# Reading a minibinder's interface with pyridoxamine 5'-phosphate oxidase

The starting design is a 93-residue minibinder that rests helix 1, the following loop and helix 4 against pyridoxamine 5'-phosphate oxidase from Actinomycetes. All structures and binding effects here are computed, and none has been tested experimentally.

Target sequence: MRAGGELMVSGSESAGDFVDENRRRLSREESVALLSRPLVGVFSSLSEAGWIHSVPVHFLYVDDEIRVLVGADAVKTRNVARTGQATLCVEVTEGPVRSFVSVSGSVAVRRPPLMEDLVALDQRYSRTDFASGWDDAAFAAAAMLSLRPQRWIA

Starting binder: MSEEEDKRLQQLAKRFLAFLLMGAGEPGTNERLKGVAEEILEFAEKHANLNNELVKQLVALVEKLINQEEAITEKEADRVFDLAKQIRDEALQ

A model of the two together, with the target as the first chain:
């Protein structure tokens, strides 16, 4: 009988037996479909102090990458400029069933955002007449984070 | 307001909402939003017909947002954006 290599809690199998019976694992195709829905994702990046900075974001999934509109000098922007990496986690509950996808990868910071991406965000999140007519100050303050997926957990 | 002035008010309202959306979870977002609200207030008081009911509503809203302790919400920023659109739409009649 193994003494510690099996990661079991000593003397109690029930502590390691918690299972989310309502969780549904997603295939890669289902995960991509989830990223195409107008959901809120949690964007996570490593801060300089070593904490994980996690915040909710709107996002696009286009050209096989995740795009997130951010402030050009935001904490998440500085974190990814330093590390080149981030994670986006999207969770959905449909009735009793819970599903998620977590995507990690390399991140590029692009300035300014492309107008076509801003229009796509309007359409995805059902906003009208917002992206058009941004002034110079809005564009100067903005960046787009582009995450190219490398690791998938679902 | 002239067409150019309506366009400028629209730009300020769009900047306000954009800064809110881009600043989710960021320190200093509320201060930046209040700065844009002050620009909207100054612009409206200088250039807008203050007898216009929609302009009065916009001024009252941004004054409240400038002075409140609570963080400005997306719903409040949407209201600023929507009021600016209504002012433009009323001017076009």
């Amino acid at each position: 009988m193994r003494a510690g290599g099996e990661l079991m809690v000593s003397g109690s199998e029930s502590a390691g037996d918690f299972v989310d019976e309502n969780r549904r694992r997603l295939s890669r195709e289902e995960s991509v479909a989830l990223l195409s829905r107008p959901l809120v994702g949690v964007f996570s990046s490593l801060s300089e102090a070593g904490w994980i900075h996690s915040v909710p974001v709107h996002f696009l999934y286009v050209d096989d990458e995740i795009r997130v509109l951010v402030g050009a000098d935001a904490v998440k922007t500085r974190n990814v400029a330093r590390t080149g990496q981030a994670t986006l986690c999207v969770e959905v509950t449909e009735g009793p069933v819970r599903s998620f996808v977590s995507v990690s990868g390399s991140v590029a910071v692009r300035r300014p955002p492309l107008m076509e991406d801003l229009v796509a965000l309007d359409q995805r999140y059902s906003r009208t007449d917002f992206a058009s007519g941004w002034d110079d100050a809005a564009f100067a303050a903005a960046a787009m984070l582009s995450l190219r997926p490398q690791r998938w957990i679902a | 307001m002239s067409e150019e002035e309506d366009k400028r008010l629209q730009q300020l309202a769009k900047r306000f909402l954009a800064f809110l959306l881009m600043g989710a979870g960021e320190p200093g977002t509320n201060e930046r939003l209040k700065g844009v609200a002050e620009e909207i207030l100054e612009f409206a008081e200088k250039h807008a017909n203050l007898n216009n009911e929609l302009v009065k509503q916009l001024v009252a809203l941004v004054e409240k947002l400038i002075n409140q302790e609570e963080a400005i919400t997306e719903k409040e920023a949407d209201r600023v954006f929507d009021l600016a659109k209504q002012i433009r739409d009323e001017a076009l009649q």

Helix 1 lies along the target's R127–A142 stretch, the loop meets the target's A74–K76, and helix 4 faces the target's R127–F130. Every swap changes a binder residue, and each mutant is built from and compared with the current lead, the best design so far.

## Helix 1 and the adjoining loop

Problem: Q10F replaces a helix 1 glutamine that has no steady target contact. Is the binder predicted to hold on any differently?

Solution: Yes, its predicted hold is far worse, and it has no reliable placement. The original contacts do not explain why.

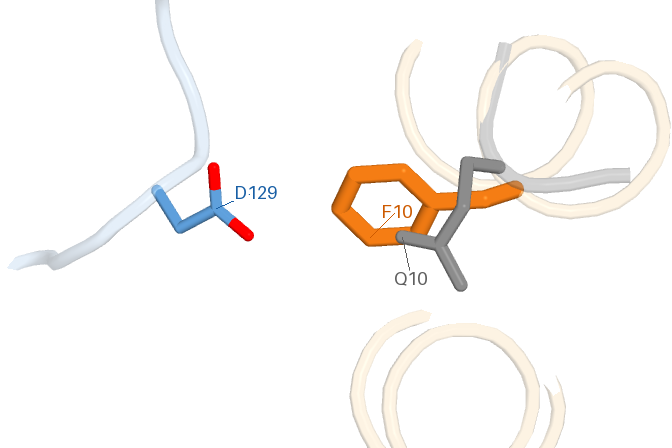
Q10F overlaid on the lead's pose near target D129, with the old side chain gray, the new one orange and target residues blue. Each close-up shows one of several predicted models, with close polar atoms joined by dashes; only those that persist from model to model count as bonds in the text.

Problem: R15Y changes a helix 1 arginine that forms a salt bridge with target D135 and touches A137 and A138. Would it help or hurt?

Solution: Hurt, badly, in the prediction. The binder's position becomes uncertain, possibly because neutral tyrosine cannot replace the charge pairing.

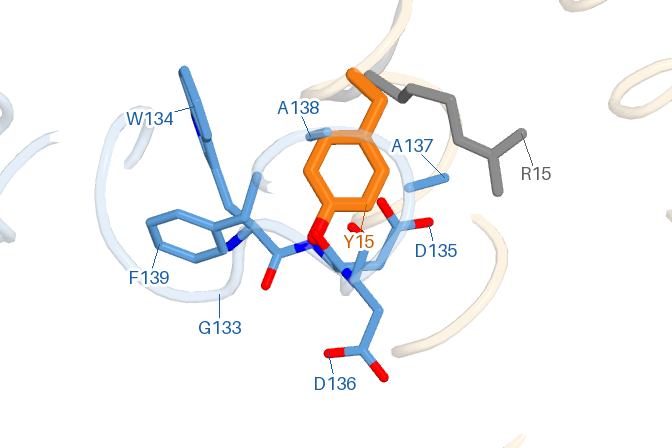
R15Y overlaid on the lead's pose, beside target D135, A137 and A138.

Problem: E26S shortens a loop glutamate that touches target A74 and V75, hydrogen-bonds to V75's backbone and pairs with K76. Characterise its effect.

Solution: Unfavourable: predicted binding suffers greatly, with no dependable arrangement. Serine is uncharged and probably too short to reach those partners.

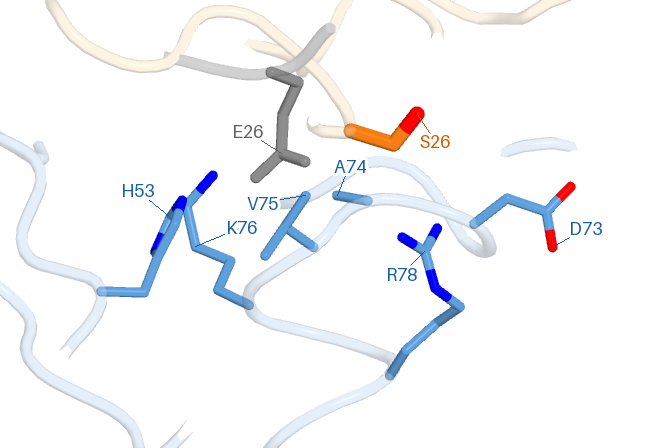
E26S with target A74, V75 and K76.

Problem: M22Q alters a helix 1 methionine nestled among target L69, V70, G71, A141 and A142. Is this mutant at least as good as the current lead?

Solution: No, it is predicted to fall far short. No convincing complex emerges, and a polar amide likely suits this nonpolar patch poorly.

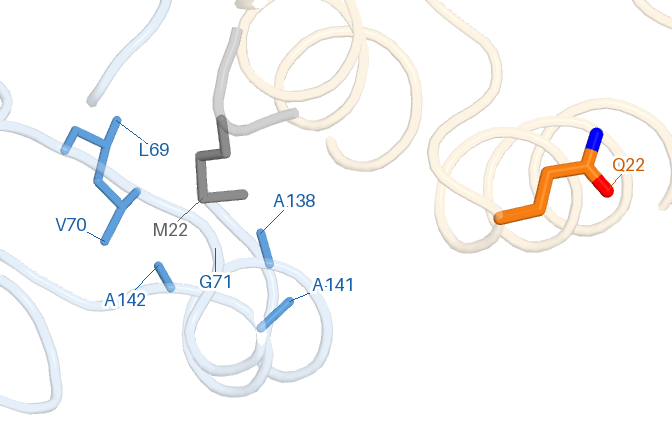
M22Q overlaid on the lead's pose, among target L69–G71, A141 and A142.

## Across both helices and the loop

Problem: E74Q neutralises a helix 4 glutamate that forms a salt bridge with target R127. Is that favourable or unfavourable?

Solution: Strongly unfavourable in the model, which cannot place the binder reliably. Glutamine is similar in size, so the missing charge is the likely cause.

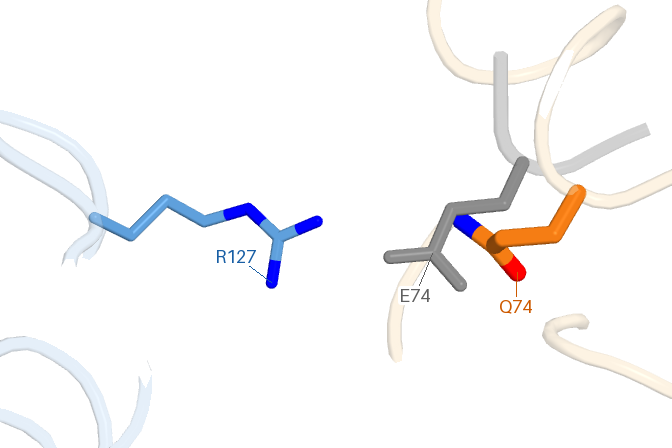
E74Q overlaid on the lead's pose, beside target R127.

Problem: A18I and F19Y come together on helix 1, where the alanine touches target F130 and W134 and the phenylalanine touches target A141. Do they affect binding at all?

Solution: Yes, they greatly weaken predicted binding and leave the fit unresolved. Isoleucine may crowd the aromatic rings, or tyrosine's hydroxyl may sit badly; neither swap is tested alone.

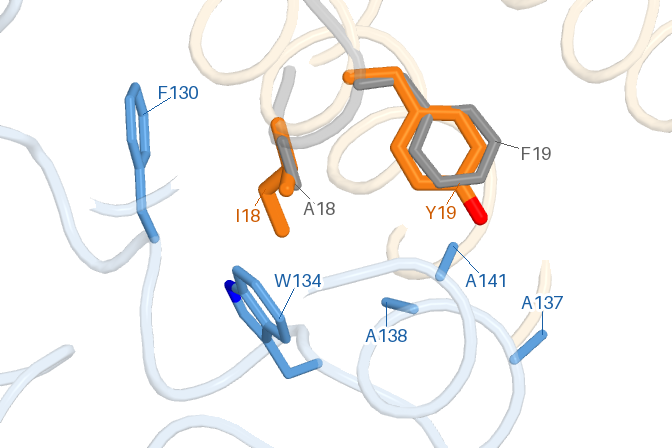
A18I and F19Y with target F130, W134 and A141.

Problem: M22S trims the methionine that lies against target L69–G71, A141 and A142. Does the binder hold on any differently?

Solution: Yes, it is expected to hold far less well, and its placement is doubtful. Serine and glutamine both fare poorly, suggesting a need for nonpolar bulk.

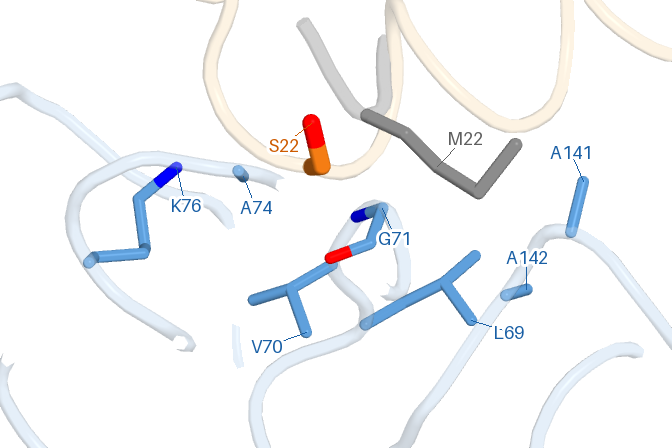
M22S with target L69–G71, A141 and A142.

Problem: D78V replaces a helix 4 aspartate that also pairs with target R127. Would this help or hurt the interaction?

Solution: Hurt, by a wide predicted margin, with no trustworthy binding position. The lost charge probably matters, and valine's branching may also strain the helix.

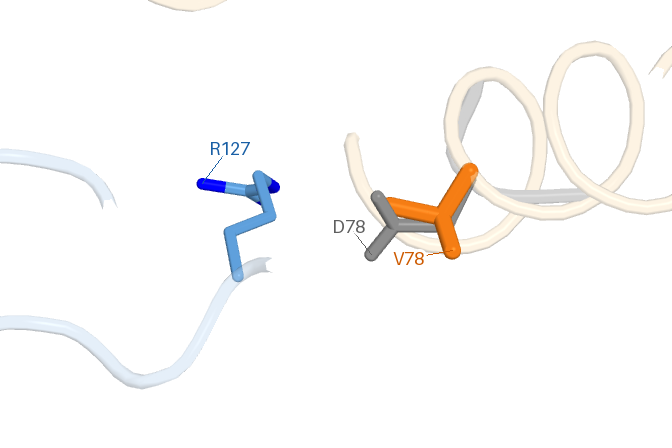
D78V overlaid on the lead's pose, beside target R127.

Problem: E26K reverses the charge of the loop glutamate that meets target A74, V75 and K76. How would you characterise its effect?

Solution: Unfavourable: computed binding drops sharply, and the binder finds no clear seat. Repulsion from target K76 may contribute, but serine's similar result points to losing glutamate's own contacts.

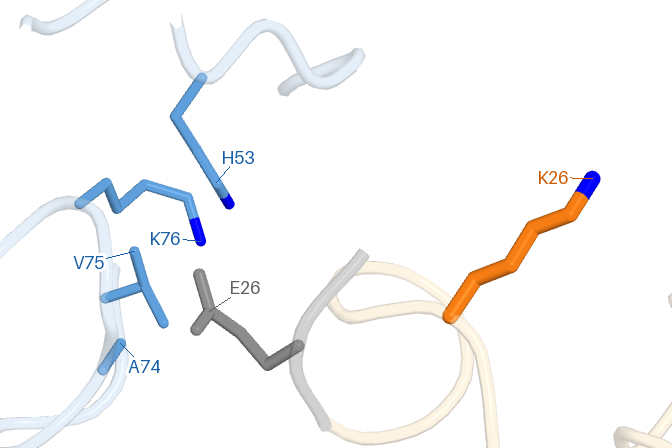
E26K overlaid on the lead's pose, near target A74, V75 and K76.

## Around the target's D129–G133 loop

Problem: Q10F and A13G together change helix 1 residues that lack steady target contacts. Does this mutant at least match the current lead?

Solution: Yes, it is predicted to surpass it, and both swaps carry forward. F10 rests against target D129, binder Q11 hydrogen-bonds to target G133's backbone, and binder A24 gains a backbone hydrogen bond with target K76. Binder K14 loses its salt bridge to D129. Since Q10F alone does badly, glycine may let the helix accommodate the ring, though A13G is never tested alone.

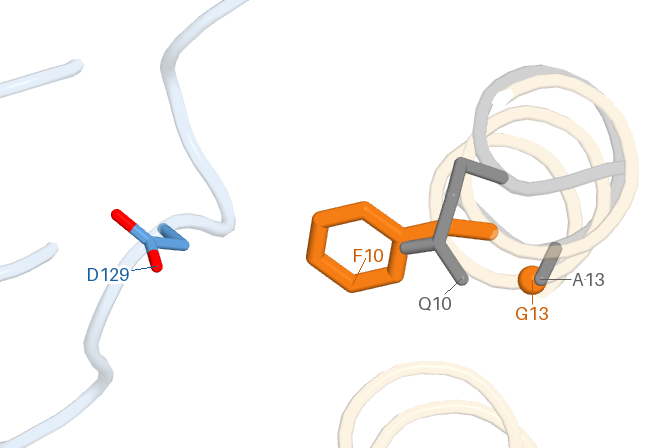
Q10F and A13G near target D129.

Problem: E26W replaces the loop glutamate touching target A74 and V75, while F81S removes a helix 4 ring lying against target D129 and F130. Is the pair favourable or unfavourable?

Solution: Very unfavourable, by prediction, with no settled complex. Losing glutamate's hydrogen bond to V75's backbone, the ring's packing, or both could be responsible.

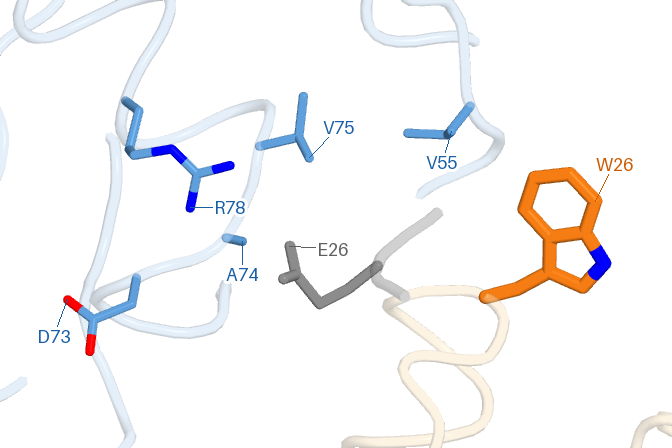
E26W overlaid on the lead's pose, near target A74, V75 and R78.

Problem: K14A shortens a helix 1 lysine that touches target F130 and hydrogen-bonds to the backbones of D129 and S132. Does it do anything to binding?

Solution: Yes, it greatly strengthens predicted binding, and this mutant becomes the current lead. A14 fits against target F130 and G133, and binder F10 now reaches G133 too. Binder Q11 and K85 give up hydrogen bonds to target G133 and T128, respectively. A small side chain probably lets the helix sit more snugly, outweighing the lost bonds.

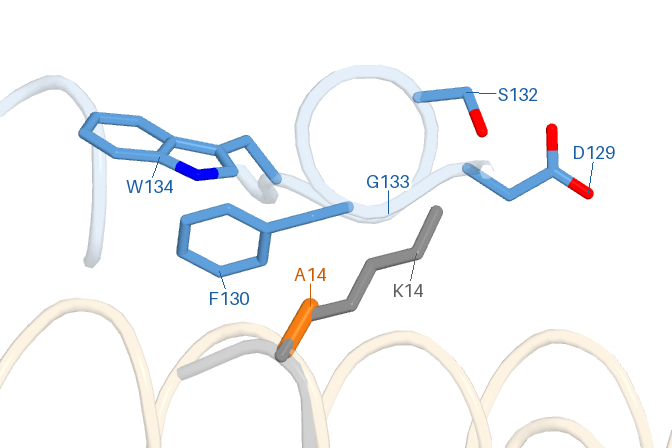
K14A with target D129, F130, S132 and G133.

## The helical face and its surroundings

Problem: K85G removes a helix 4 side chain that, in the current lead, has a hydrogen bond to target T128's backbone. Does the binder hold on any differently?

Solution: Not really; the predicted hold is about the same, and the lead stays. Glycine makes no lasting contact, so that bond appears dispensable.

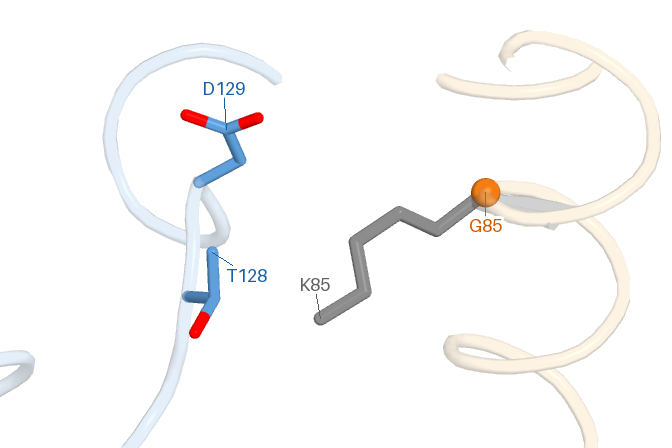
K85G with target T128 and D129.

Problem: L61I changes a helix 3 leucine with no steady target contact. Would it help or hurt?

Solution: Neither, really, in the model, so L61 stays. Isoleucine also sits apart from the target and presumably fills a similar nonpolar role.

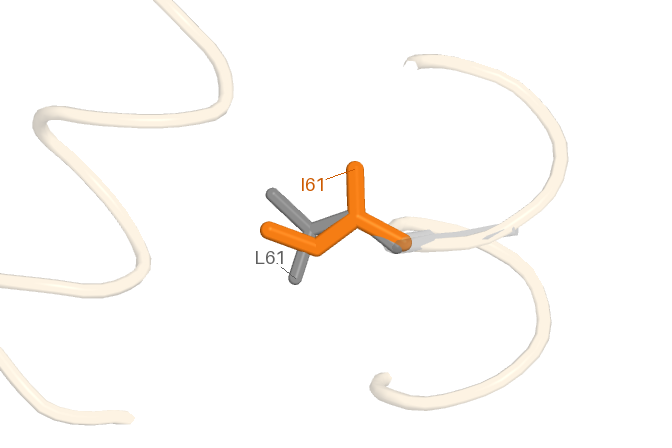
L61I, with no target residue close enough to draw.

Problem: Q11S shortens a helix 1 glutamine resting against target D135. Characterise its effect on binding.

Solution: Neutral: predicted binding is essentially unaltered, and Q11 is kept. Serine hydrogen-bonds to target G133's backbone instead, perhaps an even trade.

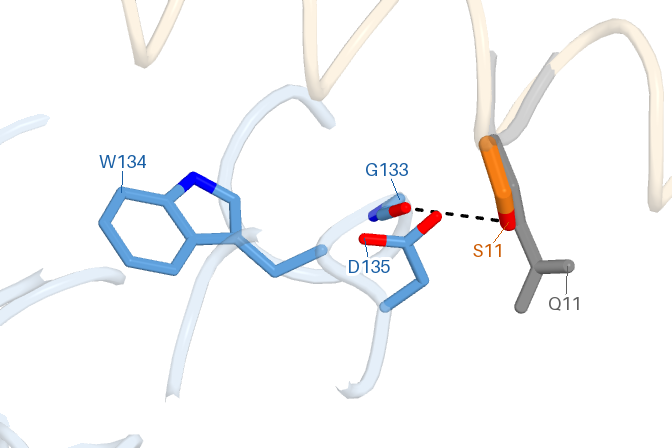
Q11S with target G133, W134 and D135.

Problem: A14S adds a hydroxyl to the alanine beside target F130 and G133. Does it clear the bar set by the current lead?

Solution: It roughly matches the lead in the prediction, without replacing it. Serine touches the same residues, suggesting that small size matters more here than polarity.

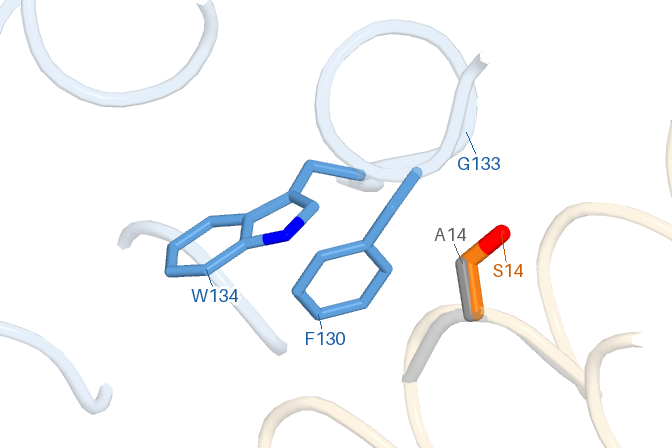
A14S with target F130, G133 and W134.

Problem: A24E lengthens a loop alanine that only grazes target K76. Is this favourable or unfavourable?

Solution: Neither; it looks neutral in the model and is not carried forward. Glutamate reaches target P56, a peripheral contact that apparently adds little.

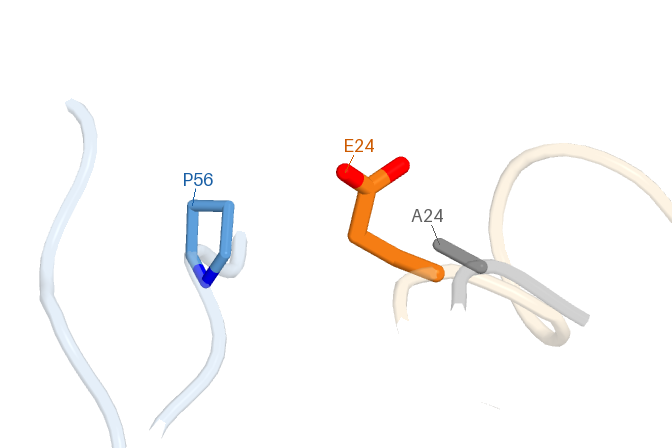
A24E with target P56.

## What this target wants from a binder

The best design carries Q10F, A13G and K14A. It is predicted to bind far better than the start, with a confidently modelled interface.

Final binder: MSEEEDKRLFQLGARFLAFLLMGAGEPGTNERLKGVAEEILEFAEKHANLNNELVKQLVALVEKLINQEEAITEKEADRVFDLAKQIRDEALQ

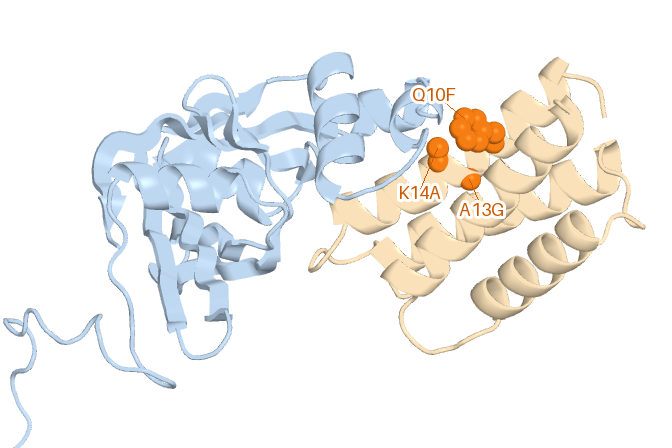
The final complex, with the target pale blue, the binder pale orange and side chains that differ from the start as orange spheres.

The predictions favor a close fit of helix 1 against the target's D129–W134 loop. That means a small residue at binder position 14, alanine or serine, and phenylalanine at 10 when accompanied by glycine at 13. Position 22 appears to need nonpolar bulk, as methionine supplies, against the target's L69–G71 strand. Binder L17 and L21 also cover target R127 and F130, though neither is varied.

Around this packing, the models favor acids at binder positions 74 and 78 facing target R127, arginine at 15 facing target D135, and glutamate at 26 reaching target V75's backbone. Binder positions 11, 24, 61 and 85 tolerate the swaps tried.

The predictions argue against removing the charges at 15, 26, 74 or 78, making position 22 polar, keeping lysine at 14, or introducing F10 alone. Keeping binder A18, F19 and F81 also looks prudent, although that evidence comes only from paired swaps.